# Reshaping a nanobody's interface with a RelE/ParE toxin

The starting design is a 121-residue nanobody that sets all three CDR loops against a type II toxin-antitoxin system RelE/ParE family toxin from Actinomycetota.

Target sequence: MNPTDVELHDEIEAWLSRLGQRDWDRVAVIIDRLATSGAAVRMPLSRSLGDGLFELRFTLRQTARRITYRFTKDGRIVLLTTFRKQRGNERHEVARAKRVAAQCAIEYP

Starting nanobody: AVQLQASGGGFVQPGGSLRLSCAASGFKVILWTMGWFRQAPGKEREFVSSITGRDGSTNYADSVKGRFTISRDNSKNTVYLQMNSLRAEDTATYYCAKPRRLLDSTTYGYWGQGTQVTVSS

Predicted structure:
Amino acid sequence: MNPTDVELHDEIEAWLSRLGQRDWDRVAVIIDRLATSGAAVRMPLSRSLGDGLFELRFTLRQTARRITYRFTKDGRIVLLTTFRKQRGNERHEVARAKRVAAQCAIEYP
Amino acid sequence: AVQLQASGGGFVQPGGSLRLSCAASGFKVILWTMGWFRQAPGKEREFVSSITGRDGSTNYADSVKGRFTISRDNSKNTVYLQMNSLRAEDTATYYCAKPRRLLDSTTYGYWGQGTQVTVSS
């Protein structure tokens, strides 16, 4: 299985840069799993959010964490936004991720 | 787009020093393993050194340990290879490279154009 190229939108770069080493290691393993599986990745690790948007689902420091992502036309993965899943915040975060994805798709179809 | 531009090569006498630079754009070097490779004419490309993303751990081929030092400057998004005590067998085109995945330190998918290092009397 050929690994998929991974690109990091500004929000993800900033977030990863702030992580301590152990958290970074854990998140990097999850991103690597996504890259290895590509479009074949499934629940429970990934969920479709519609309109070509997907979310990675995992726990970090005992807190549910999400990273949203999309595929480019040439098959690269672009990680877009991240958030902690909290009571009542999912609708807002998904709407935000869709806006970021739309902007990304204009620059990187 | 990912771009890697290697520079700093040249002619040097045995025992001399050179510093190679790899200027990166399209990604942040602090987050990714970055590698230096070299290829002499008629030989296979070989690993020289790497620096891992985040924690900055380094690795070196046995043939260069103690003589070469990999480092990075995150503010300039640049990786360096300081080459000391150069020998004739170090003559090669030197390439910097980036993997396709964050945790991969062995499979590199993006390559610079390379810079020539020639060690000769």

All structures and binding changes here are computational predictions, not laboratory observations. Residues are numbered sequentially along each chain, not by an antibody scheme, and belong to the nanobody unless marked as the target's.

In CDR3, Arg101, Leu102 and Leu103 lie along the target helix bearing Trp24, Ala28 and Asp32. Arg100 forms a salt bridge with target Asp5 and pairs its backbone with that of target Val6. In CDR1, Lys28 and Leu31 meet the target helix around Glu13, while Trp32 covers a target strand. From CDR2, Arg54 reaches the backbone of target Ser17 and Leu19.

Each variant is built on, and compared with, the best design so far, called the template.

## Leu31→Gly

Replacing Leu31 with glycine is predicted to weaken binding. The leucine rests against target Glu13 and Leu16, and without it the nanobody cannot be placed reliably. Lost packing and a floppier CDR1 are both plausible causes.

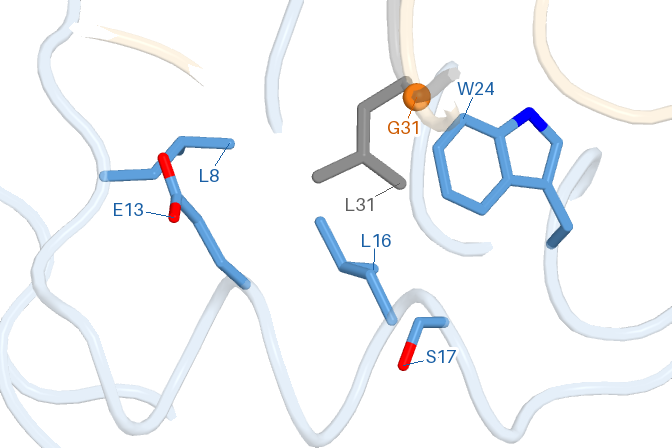
Leu31→Gly near target Glu13 and Leu16, with the old side chain in gray, the new residue in orange and target residues in blue. Dashes in these pictures mark polar contacts in a single prediction; the description keeps to bonds found in a majority of the models.

## Lys28→His, Trp32→Met and Leu102→Asp

Predicted affinity decreases sharply with these three substitutions. The original side chains touch the target at Glu13, at Val6 and Leu8, and at Ile31, respectively. The variant has no dependable binding geometry. A carboxylate beside nonpolar target Ile31 looks costly, but any of the changes could contribute.

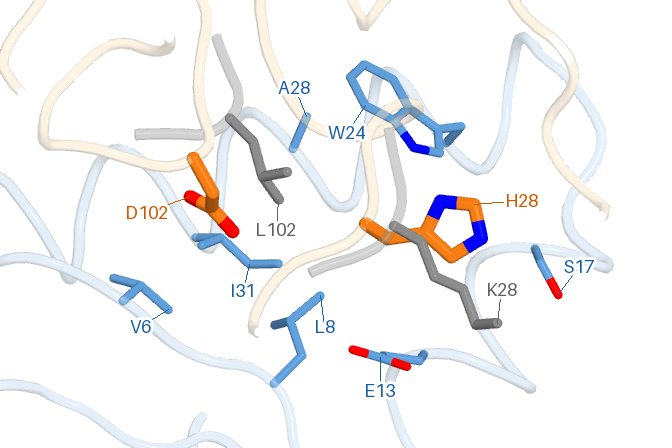
Lys28→His and Leu102→Asp, with target residues including Glu13 and Ile31.

## Lys28→Asn

Asparagine at position 28 leaves predicted affinity about the same, so the template stays. Lysine lies against target Glu13, whereas the shorter amide only grazes target Glu13 and Ser17. The lysine's positive charge apparently adds little.

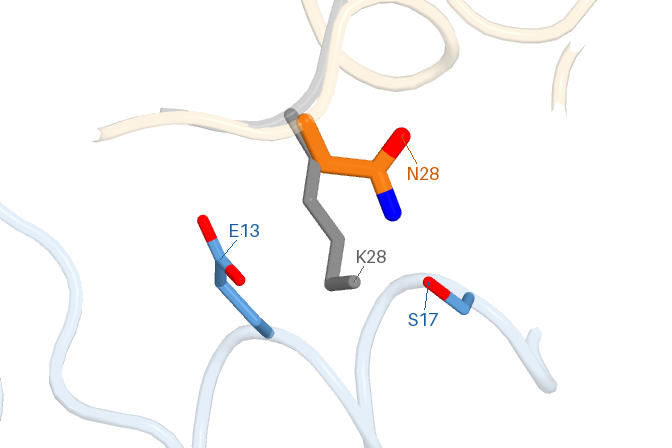
Lys28→Asn beside target Glu13 and Ser17.

## Leu103→Ile

Swapping Leu103 for its isomer makes no appreciable difference to predicted binding, and leucine is retained. Isoleucine keeps contact with target Ala28, Val29 and Asp32 and adds a backbone hydrogen bond to that aspartate, but loses target Trp24. Arg100 also loses its packing against target Asp5 and its backbone bond to target Val6. Gains and losses may cancel.

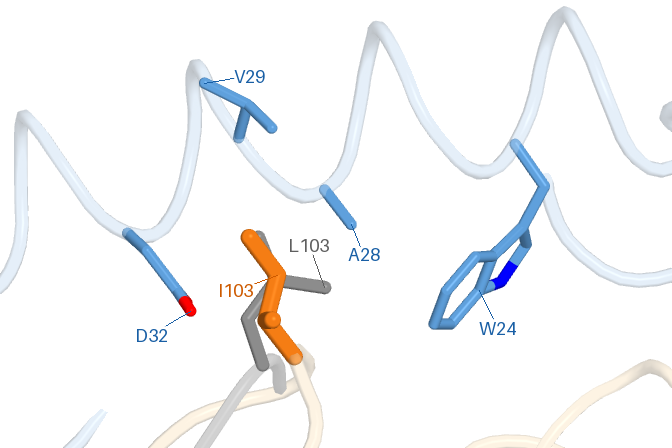
Leu103→Ile among target Trp24, Ala28, Val29 and Asp32.

## Arg101→Thr

Threonine at position 101 is predicted to strengthen binding. Arginine makes a salt bridge with target Asp32 and a hydrogen bond to target Thr36. Threonine gives these up, but hydrogen-bonds to the aspartate and still sits against target Pro3 and Ala35.

The backbones of Leu102 and Leu103 now also bond to target Asp32, and Arg100 reaches target Pro3. The smaller side chain probably lets CDR3 settle around the carboxylate, which can be worth more than a surface salt bridge. This variant becomes the template.

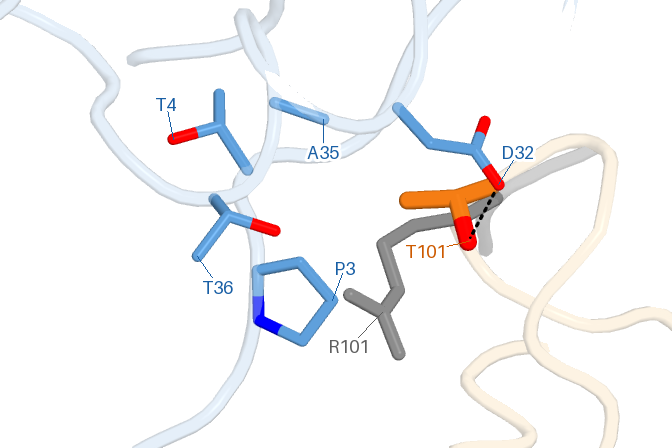
Arg101→Thr with target Pro3, Asp32, Ala35 and Thr36.

## Trp32→Leu, Gly53→Ala and Leu103→His

Together, these substitutions are expected to hurt binding. Leu32 fails to hold the tryptophan's contacts with target Val6 and Leu8. Ala53 gains contact with target Trp24, while His103 keeps the leucine's neighbors and hydrogen-bonds to target Asp32. Uncovering the strand, or putting a polar ring on a largely nonpolar patch, may outweigh the gains.

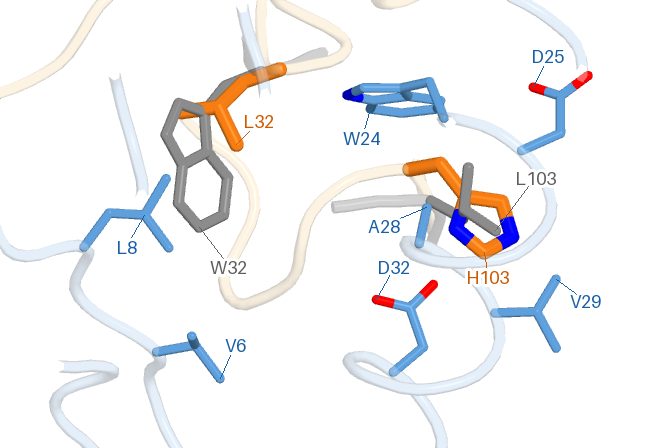
Leu103→His and Trp32→Leu, with target Val6, Leu8, Trp24 and Asp32.

## Leu31→Ile, Arg54→Trp and Lys98→Leu

This combination is predicted to destabilize the complex severely. In the template, Leu31 meets target Glu13 and Leu16, Arg54 bonds to the target backbone, and Lys98 skims target Val6. No trustworthy arrangement emerges for the variant. Tryptophan cannot reproduce arginine's fan of hydrogen-bond donors, which is one possible cause.

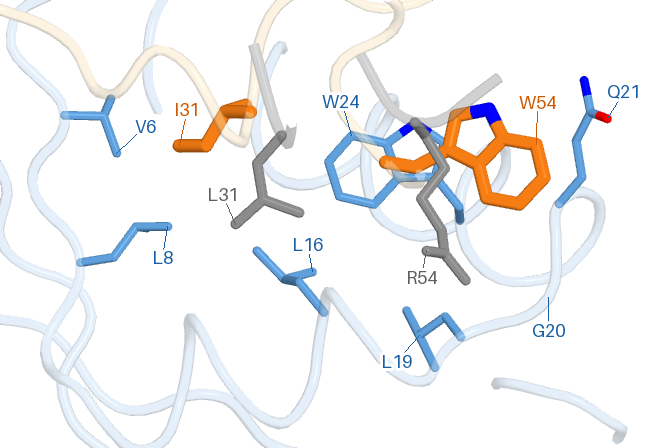
Arg54→Trp and Leu31→Ile near target Leu16, Leu19 and Trp24.

## Asp55→Glu and Leu102→Arg

Changing this pair is predicted to impair binding greatly, and leaves the nanobody's placement uncertain. Asp55 only brushes target Gln21, but Leu102 nestles against target Trp24, Ala28 and Ile31. A long, charged arginine in that hydrophobic site is the likelier culprit.

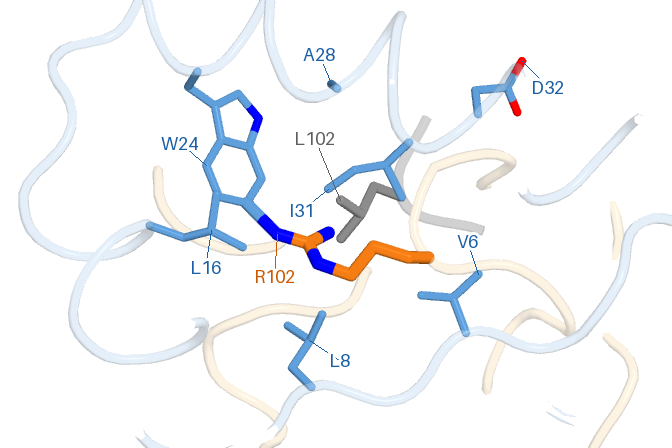
Leu102→Arg among target Trp24, Ala28, Ile31 and Asp32.

## Gly53→Ala and Thr107→Asn

Predicted affinity increases with these two substitutions. Alanine's methyl group meets target Trp24, where glycine has no steady contact. Asn107 lies against target Pro3, as threonine does, while Thr101 loses its packing against target Asp32. The added nonpolar contact is an appealing explanation, although neither substitution is tested alone. Both enter the template, joining Thr101.

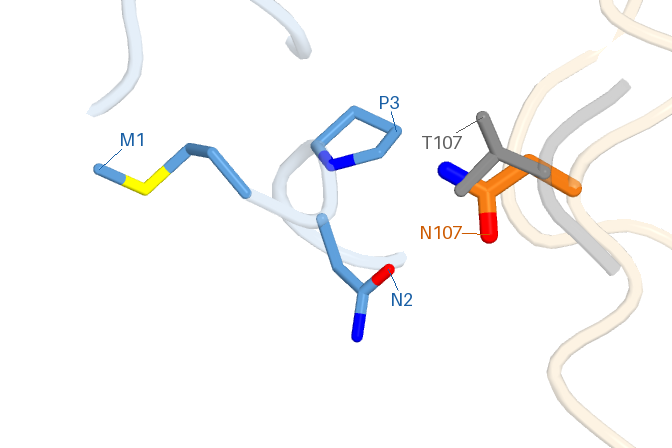
Thr107→Asn beside target Met1, Asn2 and Pro3.

## Trp32→His and Asp55→Ser

This pairing is predicted to weaken binding. Tryptophan spans target Val6 and Leu8, but histidine scarcely reaches the latter. Ser55, like the aspartate, has only glancing contact with target Gln21. Backbone hydrogen bonds from Lys28 to target Glu13 and from Asp104 to target Asp32 also disappear. The smaller ring seems the more likely cause.

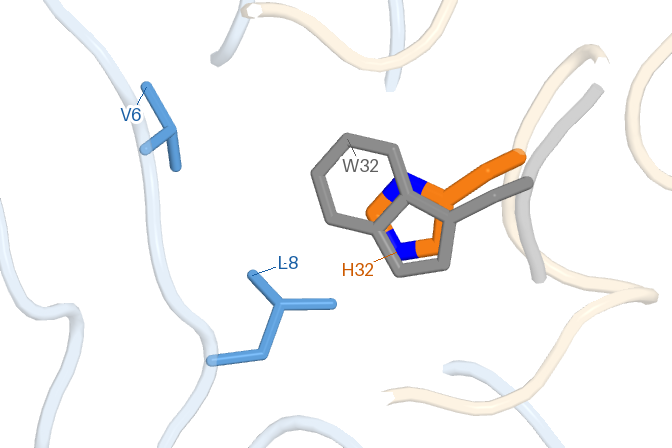
Trp32→His next to target Val6 and Leu8.

## Arg54→Gly, Thr101→Arg and Asn107→Thr

Removing the Arg54 side chain while restoring Arg101 and Thr107 is expected to hurt binding badly. Glycine loses the hydrogen bonds to the backbone of target Leu16 and Leu19, and Thr107 does not hold target Pro3. Arg101 regains its salt bridge with target Asp32, but the Leu102 and Leu103 backbones let go of that residue, again suggesting that the two arrangements compete.

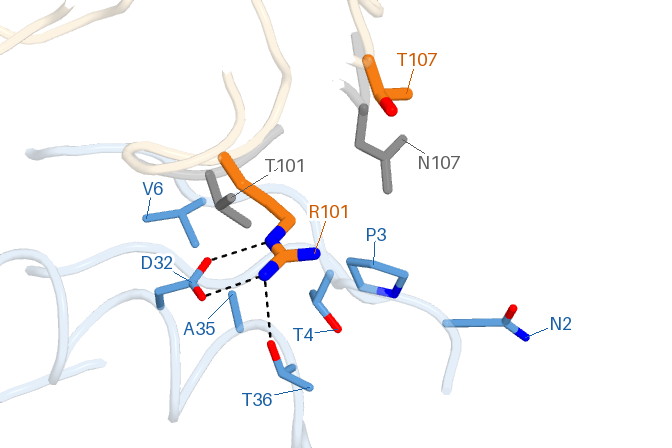
Thr101→Arg and Asn107→Thr, with target Pro3, Asp32 and Thr36.

## Trp32→His

With histidine at position 32 as the only change, predicted affinity decreases steeply. Packing against target Val6 and Leu8 dwindles to a faint touch on the leucine. In this template, the smaller, more polar ring appears unable to replace the broad indole.

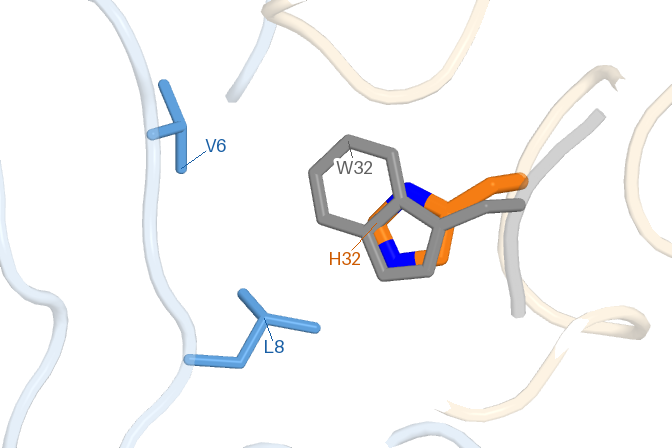
Trp32→His at the target strand carrying Val6 and Leu8.

## Asp55→Ser

On its own, serine at position 55 leaves predicted affinity essentially unchanged and is not kept. A marginal contact with target Gln21 becomes a backbone hydrogen bond, perhaps too exposed to water to matter. This points to His32 as the liability in the earlier pair, though the contacts do not explain why that pair suffers less than His32 alone.

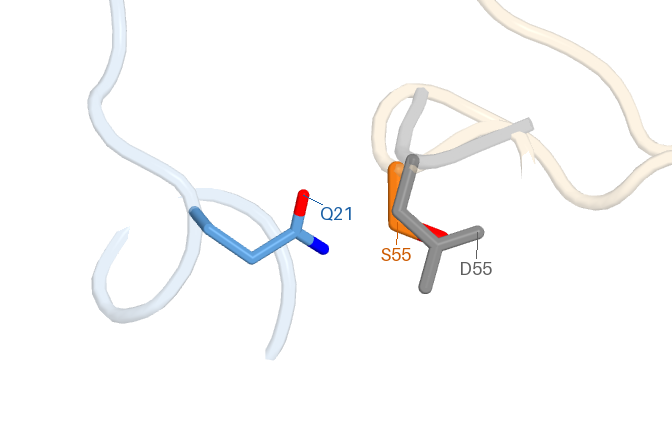
Asp55→Ser beside target Gln21.

## Leu102→Asp

Aspartate at position 102 is predicted to destabilize the complex drastically, and no reliable bound structure results. Leucine sits against target Ala28 and Ile31, with its backbone bonded to target Asp32. A carboxylate here would probably have to shed water against a nonpolar surface while approaching a like charge. Alongside the Arg102 variant, this suggests that charge of either sign fits poorly.

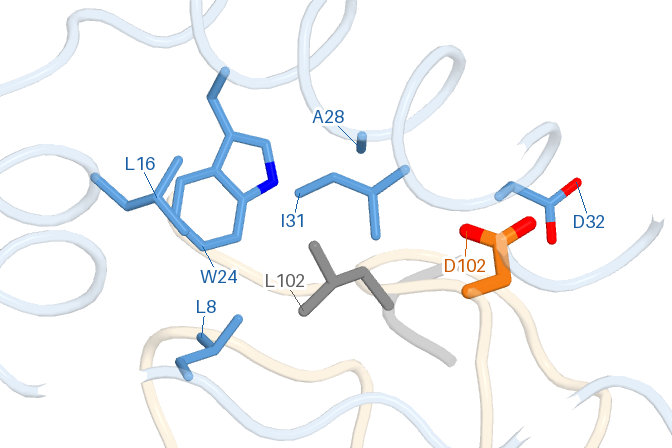
Leu102→Asp with target Ala28, Ile31 and Asp32.

## Arg54→Gly

Cutting Arg54 back to glycine is predicted to impair binding. Arginine donates hydrogen bonds to the backbone of target Leu16 and Leu19 and leans on target Trp24, whereas glycine merely skirts target Gln21. Asp55 picks up contacts with that glutamine, apparently without making up the loss.

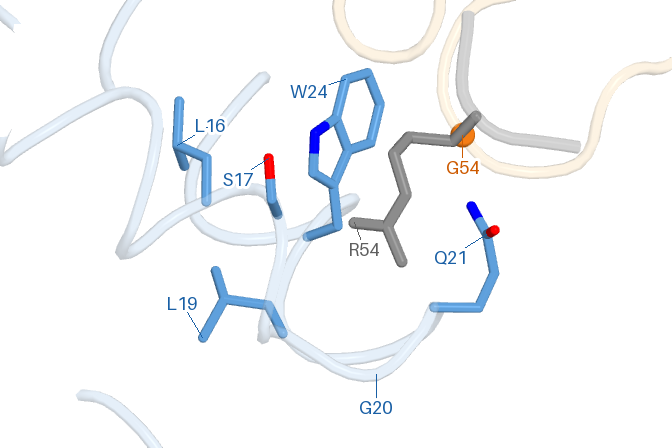
Arg54→Gly near target Leu16, Leu19, Gln21 and Trp24.

## Lys28→Leu, Trp32→His and Pro99→Ala

These three substitutions together are predicted to improve binding, and all are kept. Leu28 preserves the lysine's packing and backbone hydrogen bond with target Glu13. His32 loses target Val6 but rests against target Leu8, and position 99 has no steady target contact before or after.

Elsewhere, Leu31 gains target Leu8, Lys98 bonds to the backbone of target Val6, and Thr101 again presses against target Asp32. Hydrogen bonds from Asp104 to target Asp32 and from Tyr110 to target Asp5 are lost. Removing the rigid proline may let the loops resettle around a histidine that is costly alone, but Leu28 could also be responsible.

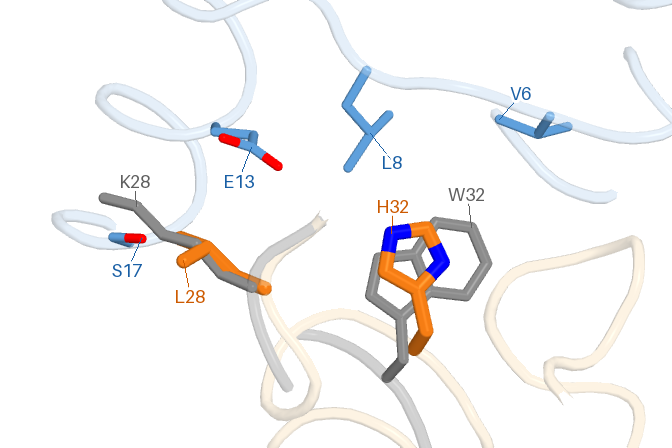
Lys28→Leu and Trp32→His, with target Val6, Leu8, Glu13 and Ser17.

## The resulting design

That last variant is the best overall, with predicted binding far stronger than at the start and a confidently modelled interface. It carries Lys28→Leu, Trp32→His, Gly53→Ala, Pro99→Ala, Arg101→Thr and Thr107→Asn.

Final nanobody: AVQLQASGGGFVQPGGSLRLSCAASGFLVILHTMGWFRQAPGKEREFVSSITARDGSTNYADSVKGRFTISRDNSKNTVYLQMNSLRAEDTATYYCAKARTLLDSTNYGYWGQGTQVTVSS

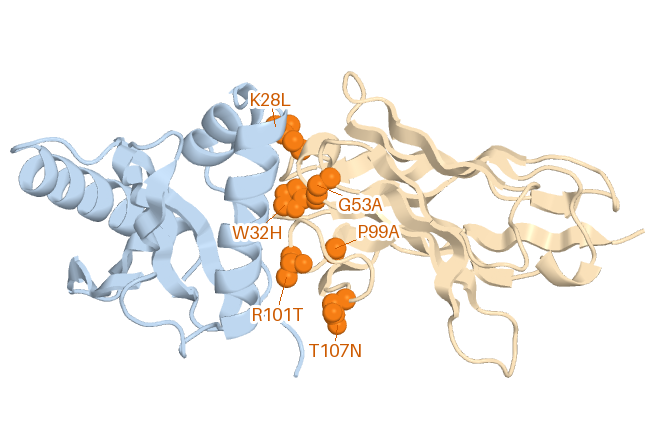
The final complex, with the target in pale blue, the nanobody in pale orange and side chains that differ from the start as orange spheres.

## What this target wants from a binder

The predictions favor a CDR3 fitted closely around target Asp32: a small hydrogen-bonding threonine at 101, leucine at 102 against target Ala28 and Ile31, and leucine or isoleucine at 103. Arg100 and Lys98 tie this loop to the target's Asp5–Val6 stretch, though neither is tested alone.

In the other loops, they favor Leu31 for nonpolar packing and Arg54 for donating hydrogen bonds to the target backbone. Ala53, against target Trp24, is favored together with Asn107. Position 32 needs to cover target Leu8, which tryptophan does and histidine manages only alongside Leu28 and Ala99. Positions 28 and 55 appear more tolerant.

The predictions argue against charge at 102, arginine at 101, glycine at 31 or 54, and shrinking Trp32 without supporting changes nearby.